Scientist: The target is ribonuclease H: MTDSTRYVVATDGACKGNPGPTGWAWVGEDGHWAAGALPVGTNNIGELLGLLKAIEDHPDIAHLVVQADSKYAIDTYTSWMDAHRRRGWKTSTGAPTKNRDLLEQLIAARDARRASGLPDVELEHVRGHRGHVLNEWADERAVRAAEHAAKGTASAWSSLSGHHDRLDVSDAPRKRR
The starting design is a minibinder of 71 residues: SIDPELLFMDLTEFMNDNKPKNGKETVDVGRKFKREKGSDLVILVFLRFVKDRLTKEEIEEARPYYPEIFQ

Predicted structure:
Amino acid sequence: MTDSTRYVVATDGACKGNPGPTGWAWVGEDGHWAAGALPVGTNNIGELLGLLKAIEDHPDIAHLVVQADSKYAIDTYTSWMDAHRRRGWKTSTGAPTKNRDLLEQLIAARDARRASGLPDVELEHVRGHRGHVLNEWADERAVRAAEHAAKGTASAWSSLSGHHDRLDVSDAPRKRR
Amino acid sequence: SIDPELLFMDLTEFMNDNKPKNGKETVDVGRKFKREKGSDLVILVFLRFVKDRLTKEEIEEARPYYPEIFQ
């Protein structure tokens, strides 16, 4: 893949009271973004949803780079979702694997890219709160989405939608801090 | 009979959901996980988690509280 087809997106999730009102977001290096909310989720659900939506919303990007501050989300996508499936969707004690439906959606998103002849996404671990601008803006959007879920006011936003309530956030990133 | 790799994955999921903010809270979350699983194998995967996932500062914060896990 050439650098001319490379696109960087940061993802994050937020949850109030775990379990509780949950938000997810991705923010791309070109200033596009999306966010969503659930009335009840967990920190892990928010992080996995951010990753899932970043992949699903960029189906034509050959060199998609997804930045996350969650090693859990990265390990899940790169290895653990397949391990859970191979072991019959059971935990260490034989209970059903948590969030199986979301993990199956992540597997489907990866498989859709493969079926389209695209390489798998590249995951980069970034440390939160270390001046990583895209991560900070993704976090802000996920947090605000979770606040809306807590109030029951709205559930989806994007930089391109003129029909959704505005998410009260900082300006979209422009490849600066 | 508990698969240690699956137990480590379960521990890591539990840690990430609970979001401990420092080494002491990591031990507190580890104790909660051990009580919920009812297995001493948690001690082994907890020590692996500390080595693999915590910063040096967090490890130093956690070490004084290790007896709380071993009891």
């Amino acid at each position: 893949m050439t650098d001319s087809t490379r696109y960087v997106v940061a993802t994050d999730g937020a949850c109030k009271g775990n379990p509780g009102p949950t938000g997810w977001a991705w923010v791309g290096e070109d200033g596009h973004w999306a966010a969503g909310a659930l009335p009840v989720g967990t920190n892990n659900i928010g992080e996995l949803l951010g990753l899932l939506k970043a992949i699903e919303d960029h189906p034509d990007i050959a060199h998609l780079v997804v930045q996350a501050d969650s090693k859990y989300a990265i390990d899940t996508y790169t290895s653990w979702m397949d391990a859970h499936r191979r072991r019959g969707w059971k935990t260490s004690t034989g209970a059903p694997t948590k969030n199986r439906d979301l993990l199956e959606q992540l597997i489907a998103a990866r498989d859709a890219r493969r079926a389209s002849g695209l390489p798998d996404v590249e995951l980069e671990h970034v440390r939160g709160h270390r001046g990583h601008v895209l991560n900070e803006w993704a976090d802000e959007r996920a947090v605000r989405a979770a606040e809306h879920a807590a109030k029951g006011t709205a559930s989806a936003w994007s930089s391109l939608s003129g029909h959704h309530d505005r998410l009260d956030v900082s300006d979209a990133p422009r490849k600066r801090r | 009979s508990i698969d240690p790799e699956l137990l480590f994955m379960d521990l890591t999921e539990f840690m990430n959901d609970n979001k401990p903010k420092n080494g002491k809270e990591t031990v507190d979350v580890g104790r909660k996980f051990k009580r919920e699983k009812g297995s001493d194998l948690v001690i082994l995967v907890f020590l692996r988690f500390v080595k693999d996932r915590l910063t040096k500062e967090e490890i130093e914060e956690a070490r004084p509280y290790y007896p709380e896990i071993f009891q």
Where do they meet?

Colleague: The binder's first helix does most of the work. Its early turns lie against the target's Trp80, Ala83, His84, Arg87 and the loop carrying Thr91 and Ser92. Its far end reaches the target's Tyr72 and a polar patch around Asn43, Asn44 and Glu47. These structures, like every gain, loss or tie in binding, are computed rather than measured.

Scientist: Is the binder improved by changing phenylalanine 8 to valine?

Colleague: It appears not; predicted binding worsens. Phe8, in the first helix, rests against the target's Trp80, which valine hardly reaches. The binder's Glu5 gains a salt bridge to the target's Arg87, but that apparently cannot make up for the lost aromatic contact.

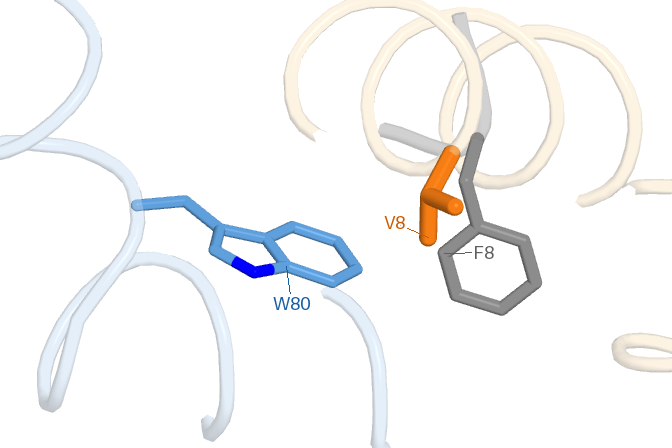
Phenylalanine 8 to valine beside Trp80, with the old side chain gray, the new one orange and target residues blue. Here and below, any dashes link polar atoms that lie close in one sampled model; the text goes by what most predictions agree on, which may be fewer bonds.

Scientist: Does changing aspartate 10 to leucine enhance binding?

Colleague: No, it greatly reduces predicted binding. From the first helix, Asp10 touches the target's Thr91 and hydrogen-bonds to both the backbone and side chain of Ser92. Leucine's side chain cannot make those bonds, which may be why the mutant has no reliable placement on the target.

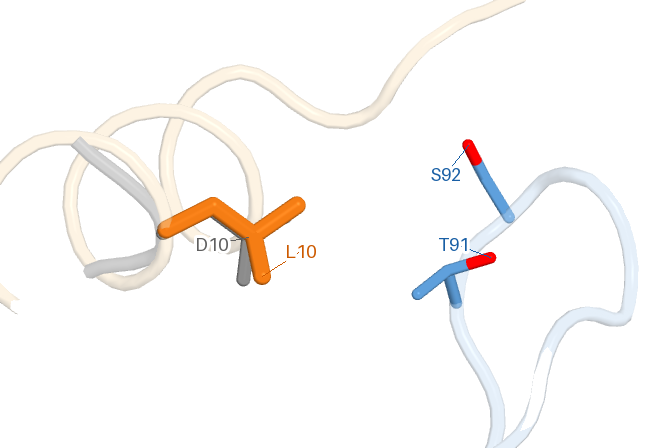
Aspartate 10 to leucine, with the target's Thr91 and Ser92.

Scientist: With arginine 53 to tyrosine, does binding match, exceed or fall short of the starting design's?

Colleague: It is predicted to exceed it, making this the current lead. Arg53, in the third helix, forms a salt bridge with the target's Asp75. Tyrosine hydrogen-bonds to that aspartate and also lies against the target's Lys71, so it probably helps by adding packing while keeping a polar link. The binder's Glu5 and Thr12 also gain contact with the target's Arg87 and Tyr72, respectively.

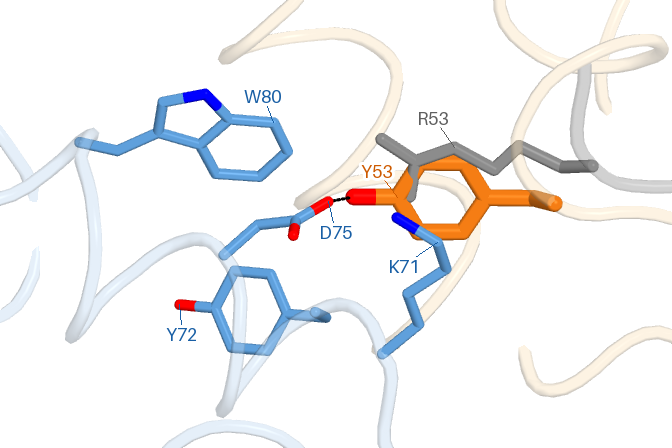
Arginine 53 to tyrosine, with the target's Lys71, Tyr72, Asp75 and Trp80.

Scientist: Tighter or looser after methionine 9 to tyrosine?

Colleague: Far looser, by prediction. Met9 nestles among the target's Trp80, Ala83 and His84, whereas the mutant finds no convincing bound arrangement. A flexible methionine likely fits a space that a rigid ring cannot.

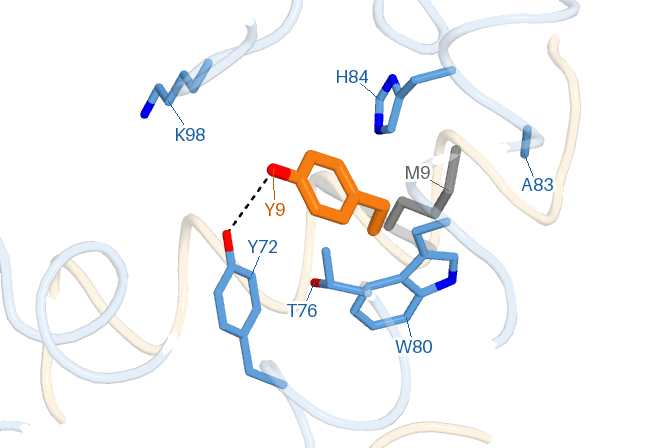
Methionine 9 to tyrosine, with target residues including Trp80, Ala83 and His84.

Scientist: Suppose I claim that lysine 19 to glutamine makes a better binder. Do you agree?

Colleague: I disagree; computed binding is about equal, so lysine stays. In the loop after the first helix, Lys19 touches the target's Asn43 and forms a salt bridge with Glu47. Glutamine keeps only the Asn43 contact, suggesting that the charge pair is dispensable.

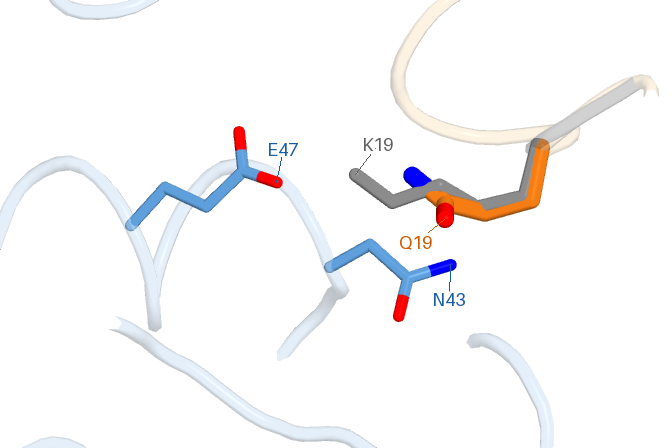
Lysine 19 to glutamine, with the target's Asn43 and Glu47.

Scientist: Is the binder improved by lysine 19 to histidine?

Colleague: It appears not; modelled binding weakens. Histidine only grazes the target's Asn43 and Glu47. The binder's Asp17 also loses some hydrogen bonding to the target's Asn43 and Asn44, and its Thr12 loses the target's Tyr72. Unlike flexible glutamine, the ring may unsettle this polar patch.

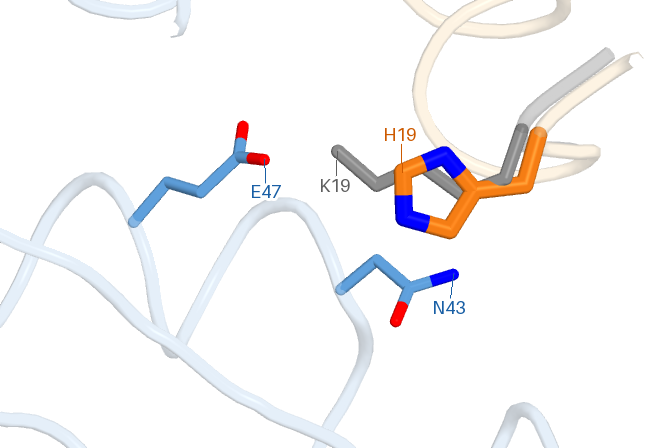
Lysine 19 to histidine, with the target's Asn43 and Glu47.

Scientist: Does glutamate 13 to methionine enhance binding?

Colleague: No, it reduces predicted binding. Both residues sit against the target's Tyr72 and hydrogen-bond to Asn44 through the first helix's backbone. Methionine also reaches the target's Lys98, but the backbone of the binder's Asp17 loses its own bond to Asn44, perhaps the greater cost.

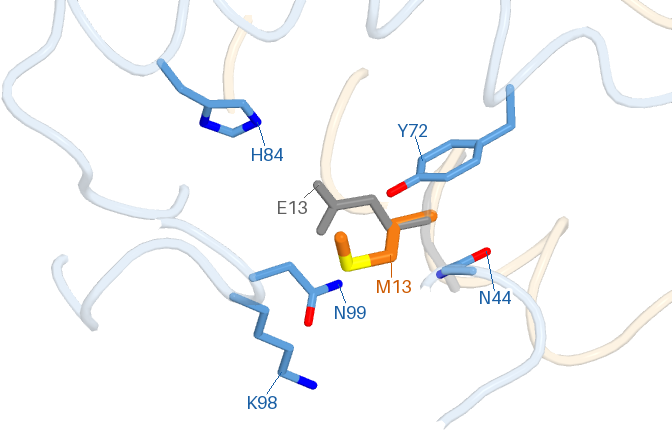
Glutamate 13 to methionine, with target residues including Asn44, Tyr72 and Lys98.

Scientist: With Tyr53 now in the binder, does aspartate 10 to leucine match, exceed or fall short of the current lead?

Colleague: It falls far short in the predictions. Again no dependable complex emerges, which suggests that Asp10's hydrogen bonds to the target's Ser92 remain important.

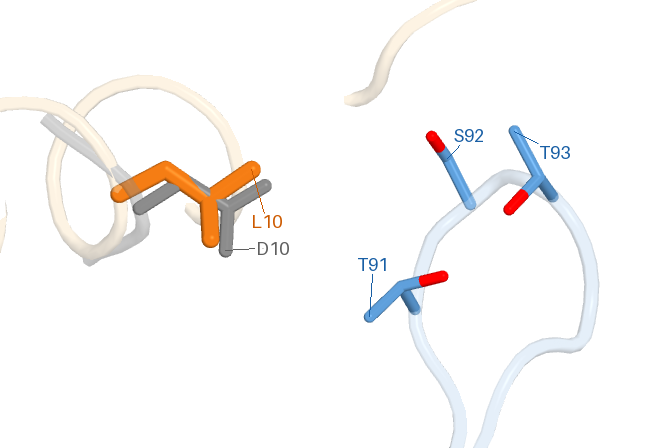
Aspartate 10 to leucine, with the target's Thr91, Ser92 and Thr93.

Scientist: Tighter or looser after glutamate 13 to alanine?

Colleague: Tighter, as modelled, and this becomes the current lead. Alanine keeps the backbone bond to the target's Asn44 and the contact with Tyr72, though the binder's Thr12 slips off that ring. The contacts don't explain the gain. Since methionine does worse, a small side chain may simply fit more easily, and alanine also favors helices.

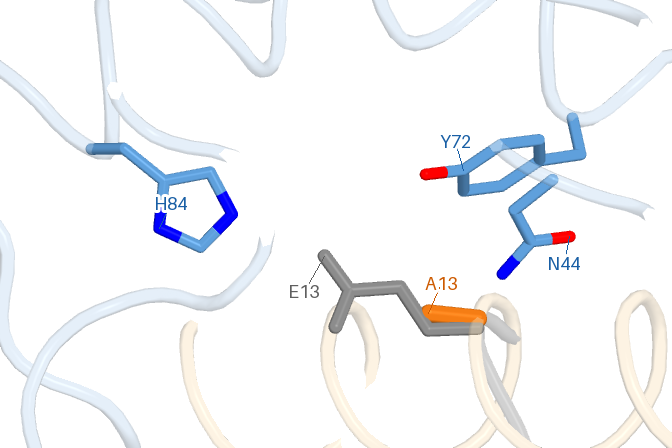
Glutamate 13 to alanine, with the target's Asn44, Tyr72 and His84.

Scientist: My claim is that tyrosine 53 to serine beats the current lead. Agree or disagree?

Colleague: Disagree; it is expected to bind worse. In this lead, Tyr53 lies against the target's Lys71 and Trp80 and hydrogen-bonds to Asp75. Serine, apparently too short, merely brushes Lys71. The binder's Asp17 also loses its bond to the target's Thr42.

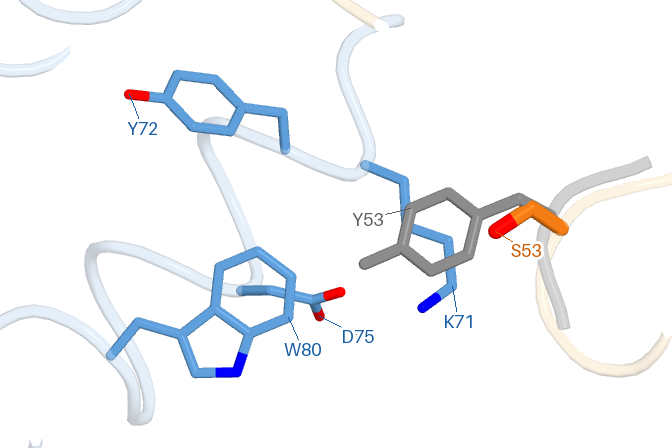
Tyrosine 53 to serine, with the target's Lys71, Tyr72, Asp75 and Trp80.

Scientist: Is leucine 6 to isoleucine an improvement?

Colleague: It appears not; predicted binding worsens. Near the start of the first helix, either residue touches the target's Arg87, Thr91 and Ser92, so the contacts offer no explanation. Isoleucine branches closer to the backbone, which may suit the helix less well.

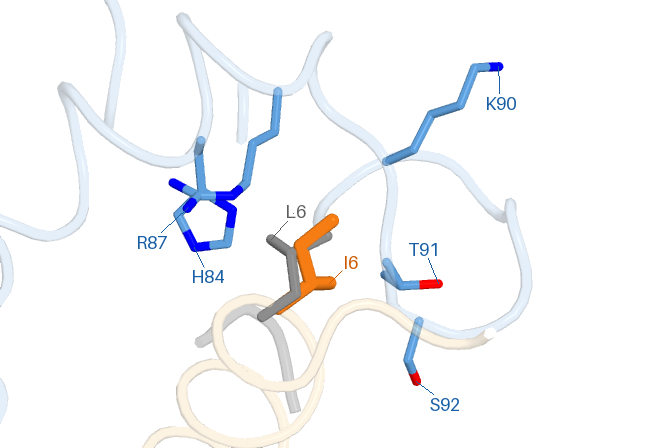
Leucine 6 to isoleucine, with target residues including Arg87, Thr91 and Ser92.

Scientist: Does threonine 12 to phenylalanine enhance binding?

Colleague: No, computed binding drops. Thr12, midway along the first helix, touches the target's Trp80, and phenylalanine adds Lys71 and Tyr72. Touching more is no guarantee of fitting better: the ring may crowd a region that the binder's Tyr53 already uses.

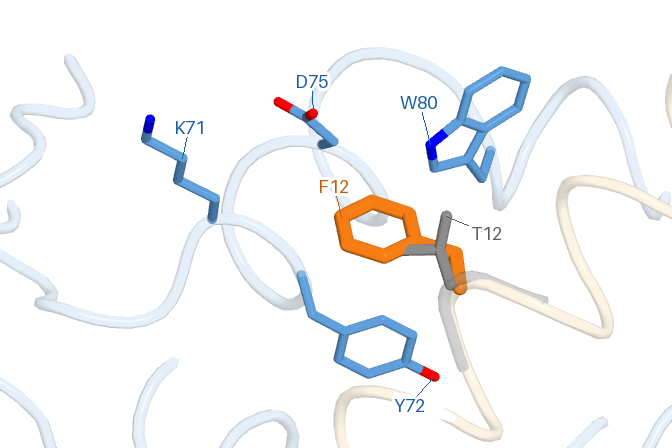
Threonine 12 to phenylalanine, with the target's Lys71, Tyr72, Asp75 and Trp80.

Scientist: Does leucine 6 to glutamate retain the current lead's binding, exceed it or fall short?

Colleague: It is predicted to fall far short. Glutamate stays against the target's Thr91 and Ser92, even hydrogen-bonding to the latter, but gives up Arg87. The binder's Glu5, Leu7 and Met9 lose the target's Arg87, Ser92 and Ala83, respectively, while its Thr12 and Asp17 gain the target's Tyr72 and Asn18. A charge here seems to disrupt the surrounding packing.

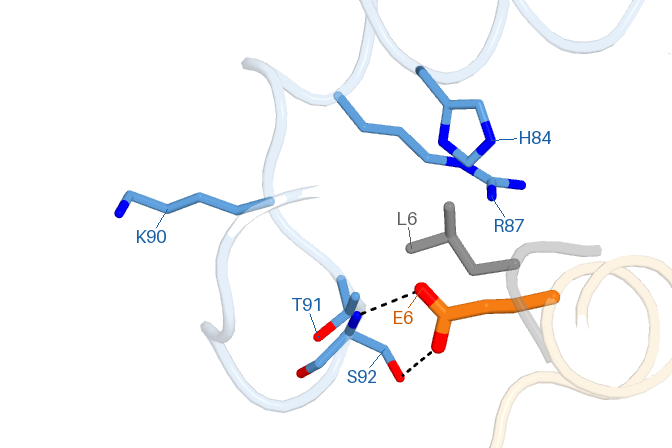
Leucine 6 to glutamate, with target residues including Arg87, Thr91 and Ser92.

Scientist: Tighter or looser after leucine 6 to phenylalanine?

Colleague: Looser, by prediction. The ring keeps the target's Arg87 and Ser92 and reaches Ala83 and His84, but leaves Thr91. The binder's Glu5 and Asp10 also lose touch with the target's Arg87 and Thr91, respectively, so the extra bulk may displace its neighbors.

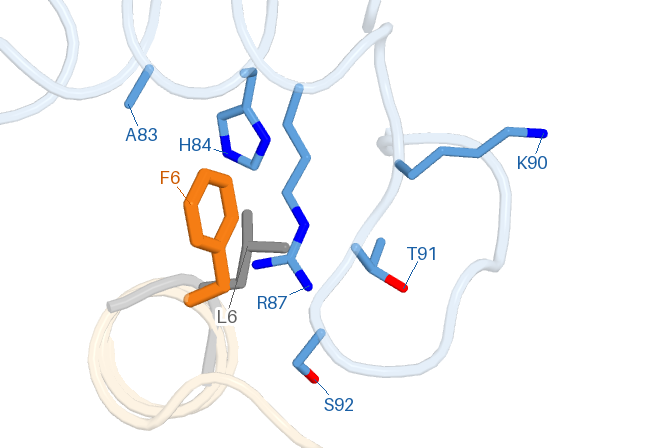
Leucine 6 to phenylalanine, with target residues including Ala83, His84, Arg87 and Ser92.

Scientist: Say I claim that leucine 6 to lysine binds better. Do you agree?

Colleague: I disagree; modelled binding is far worse. The mutant cannot be placed with any certainty, so its contacts are unknown. Putting a positive charge where leucine meets the target's Arg87 could well cause repulsion.

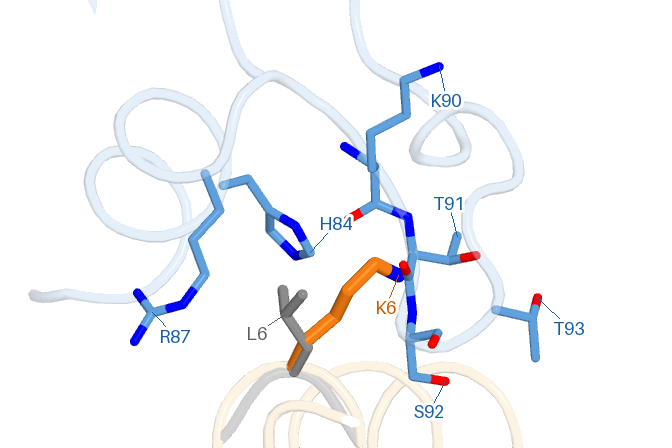
Leucine 6 to lysine, laid onto the earlier design's pose, with target residues including Arg87, Lys90 and Ser92.

Scientist: Is the binder improved by lysine 37 to valine?

Colleague: It appears so; predicted binding strengthens, and this becomes the current lead. From the second helix, Lys37 only skims the target's Ser92 and Thr93. Valine settles against Thr93, whose methyl group plausibly suits a compact, nonpolar partner.

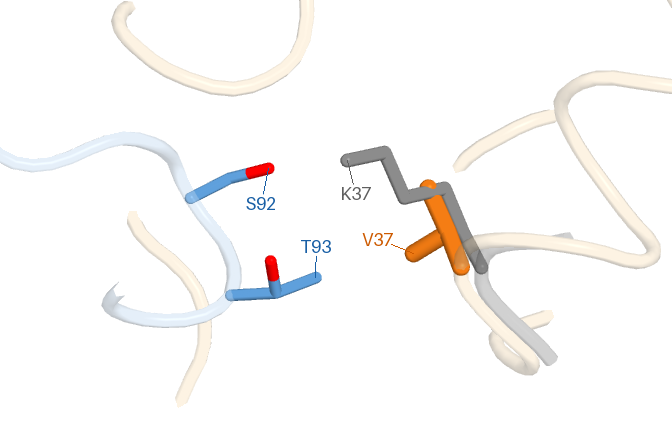
Lysine 37 to valine, with the target's Ser92 and Thr93.

Scientist: Does lysine 32 to glutamine enhance binding?

Colleague: No, computed binding is essentially unaltered, and lysine stays. This position is also in the second helix, but neither side chain makes lasting contact with the target.

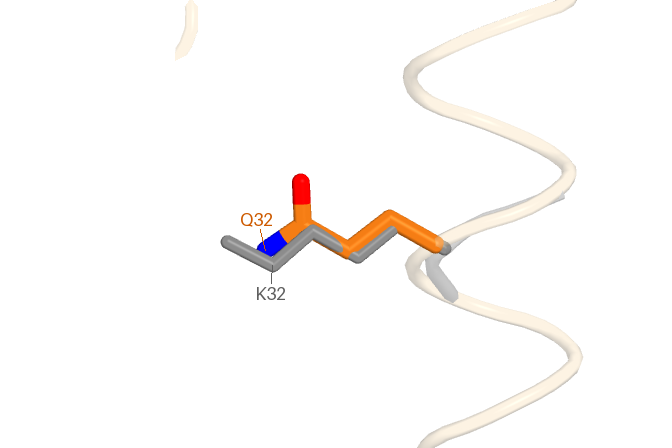
Lysine 32 to glutamine, with no target residue close enough to draw.

Scientist: Does phenylalanine 70 to tyrosine retain, exceed or fall short of the current lead's binding?

Colleague: It roughly retains it in the predictions, and the lead is unchanged. In the fourth helix, neither ring consistently meets the target, so the added hydroxyl presumably has little to offer.

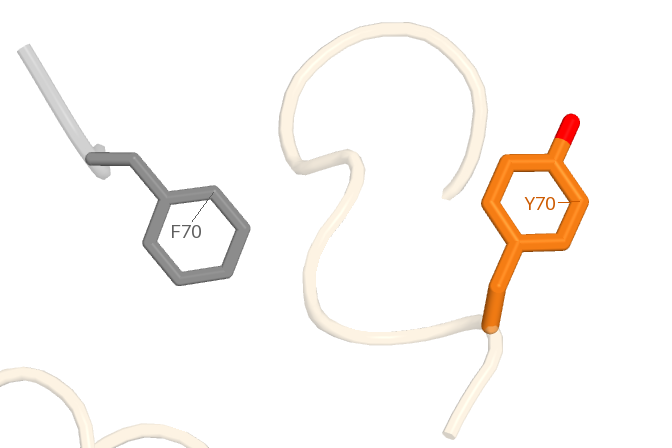
Phenylalanine 70 to tyrosine, with the old binder laid onto the new pose and no target residue close enough to draw.

Scientist: Which design comes out best overall?

Colleague: The one combining arginine 53 to tyrosine, glutamate 13 to alanine and lysine 37 to valine: SIDPELLFMDLTAFMNDNKPKNGKETVDVGRKFKREVGSDLVILVFLRFVKDYLTKEEIEEARPYYPEIFQ
It is predicted to bind far better than the start, and its interface is modelled with confidence.

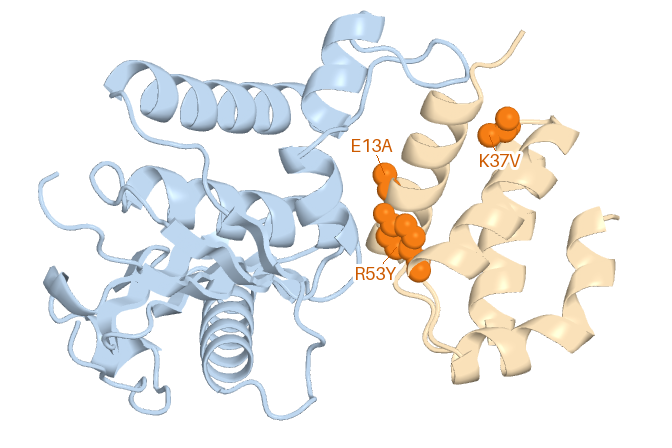
The final complex, with the target pale blue, the binder pale orange and side chains that differ from the start as orange spheres.

Scientist: So what does this target want from a binder?

Colleague: The predictions favor a helix with well-fitted nonpolar side chains: Leu6 against the target's Arg87 and Ser92, and Phe8 and Met9 around its Trp80. They also favor polar anchors, with Asp10 bonding to the target's Ser92. The binder's Asn16 and Asp17 bond into the patch around the target's Asn44, though no mutant tests them directly. Elsewhere on the binder, they prefer a small alanine at 13, a compact valine at 37 and, at 53, a tyrosine that reaches the target's Lys71 and Asp75. Either lysine or glutamine serves at 19.

They weigh most heavily against a charge at binder position 6, tyrosine at 9 and leucine at 10. They also discourage reshaping Leu6, shrinking Phe8 or Tyr53, and placing phenylalanine at 12, methionine at 13 or histidine at 19.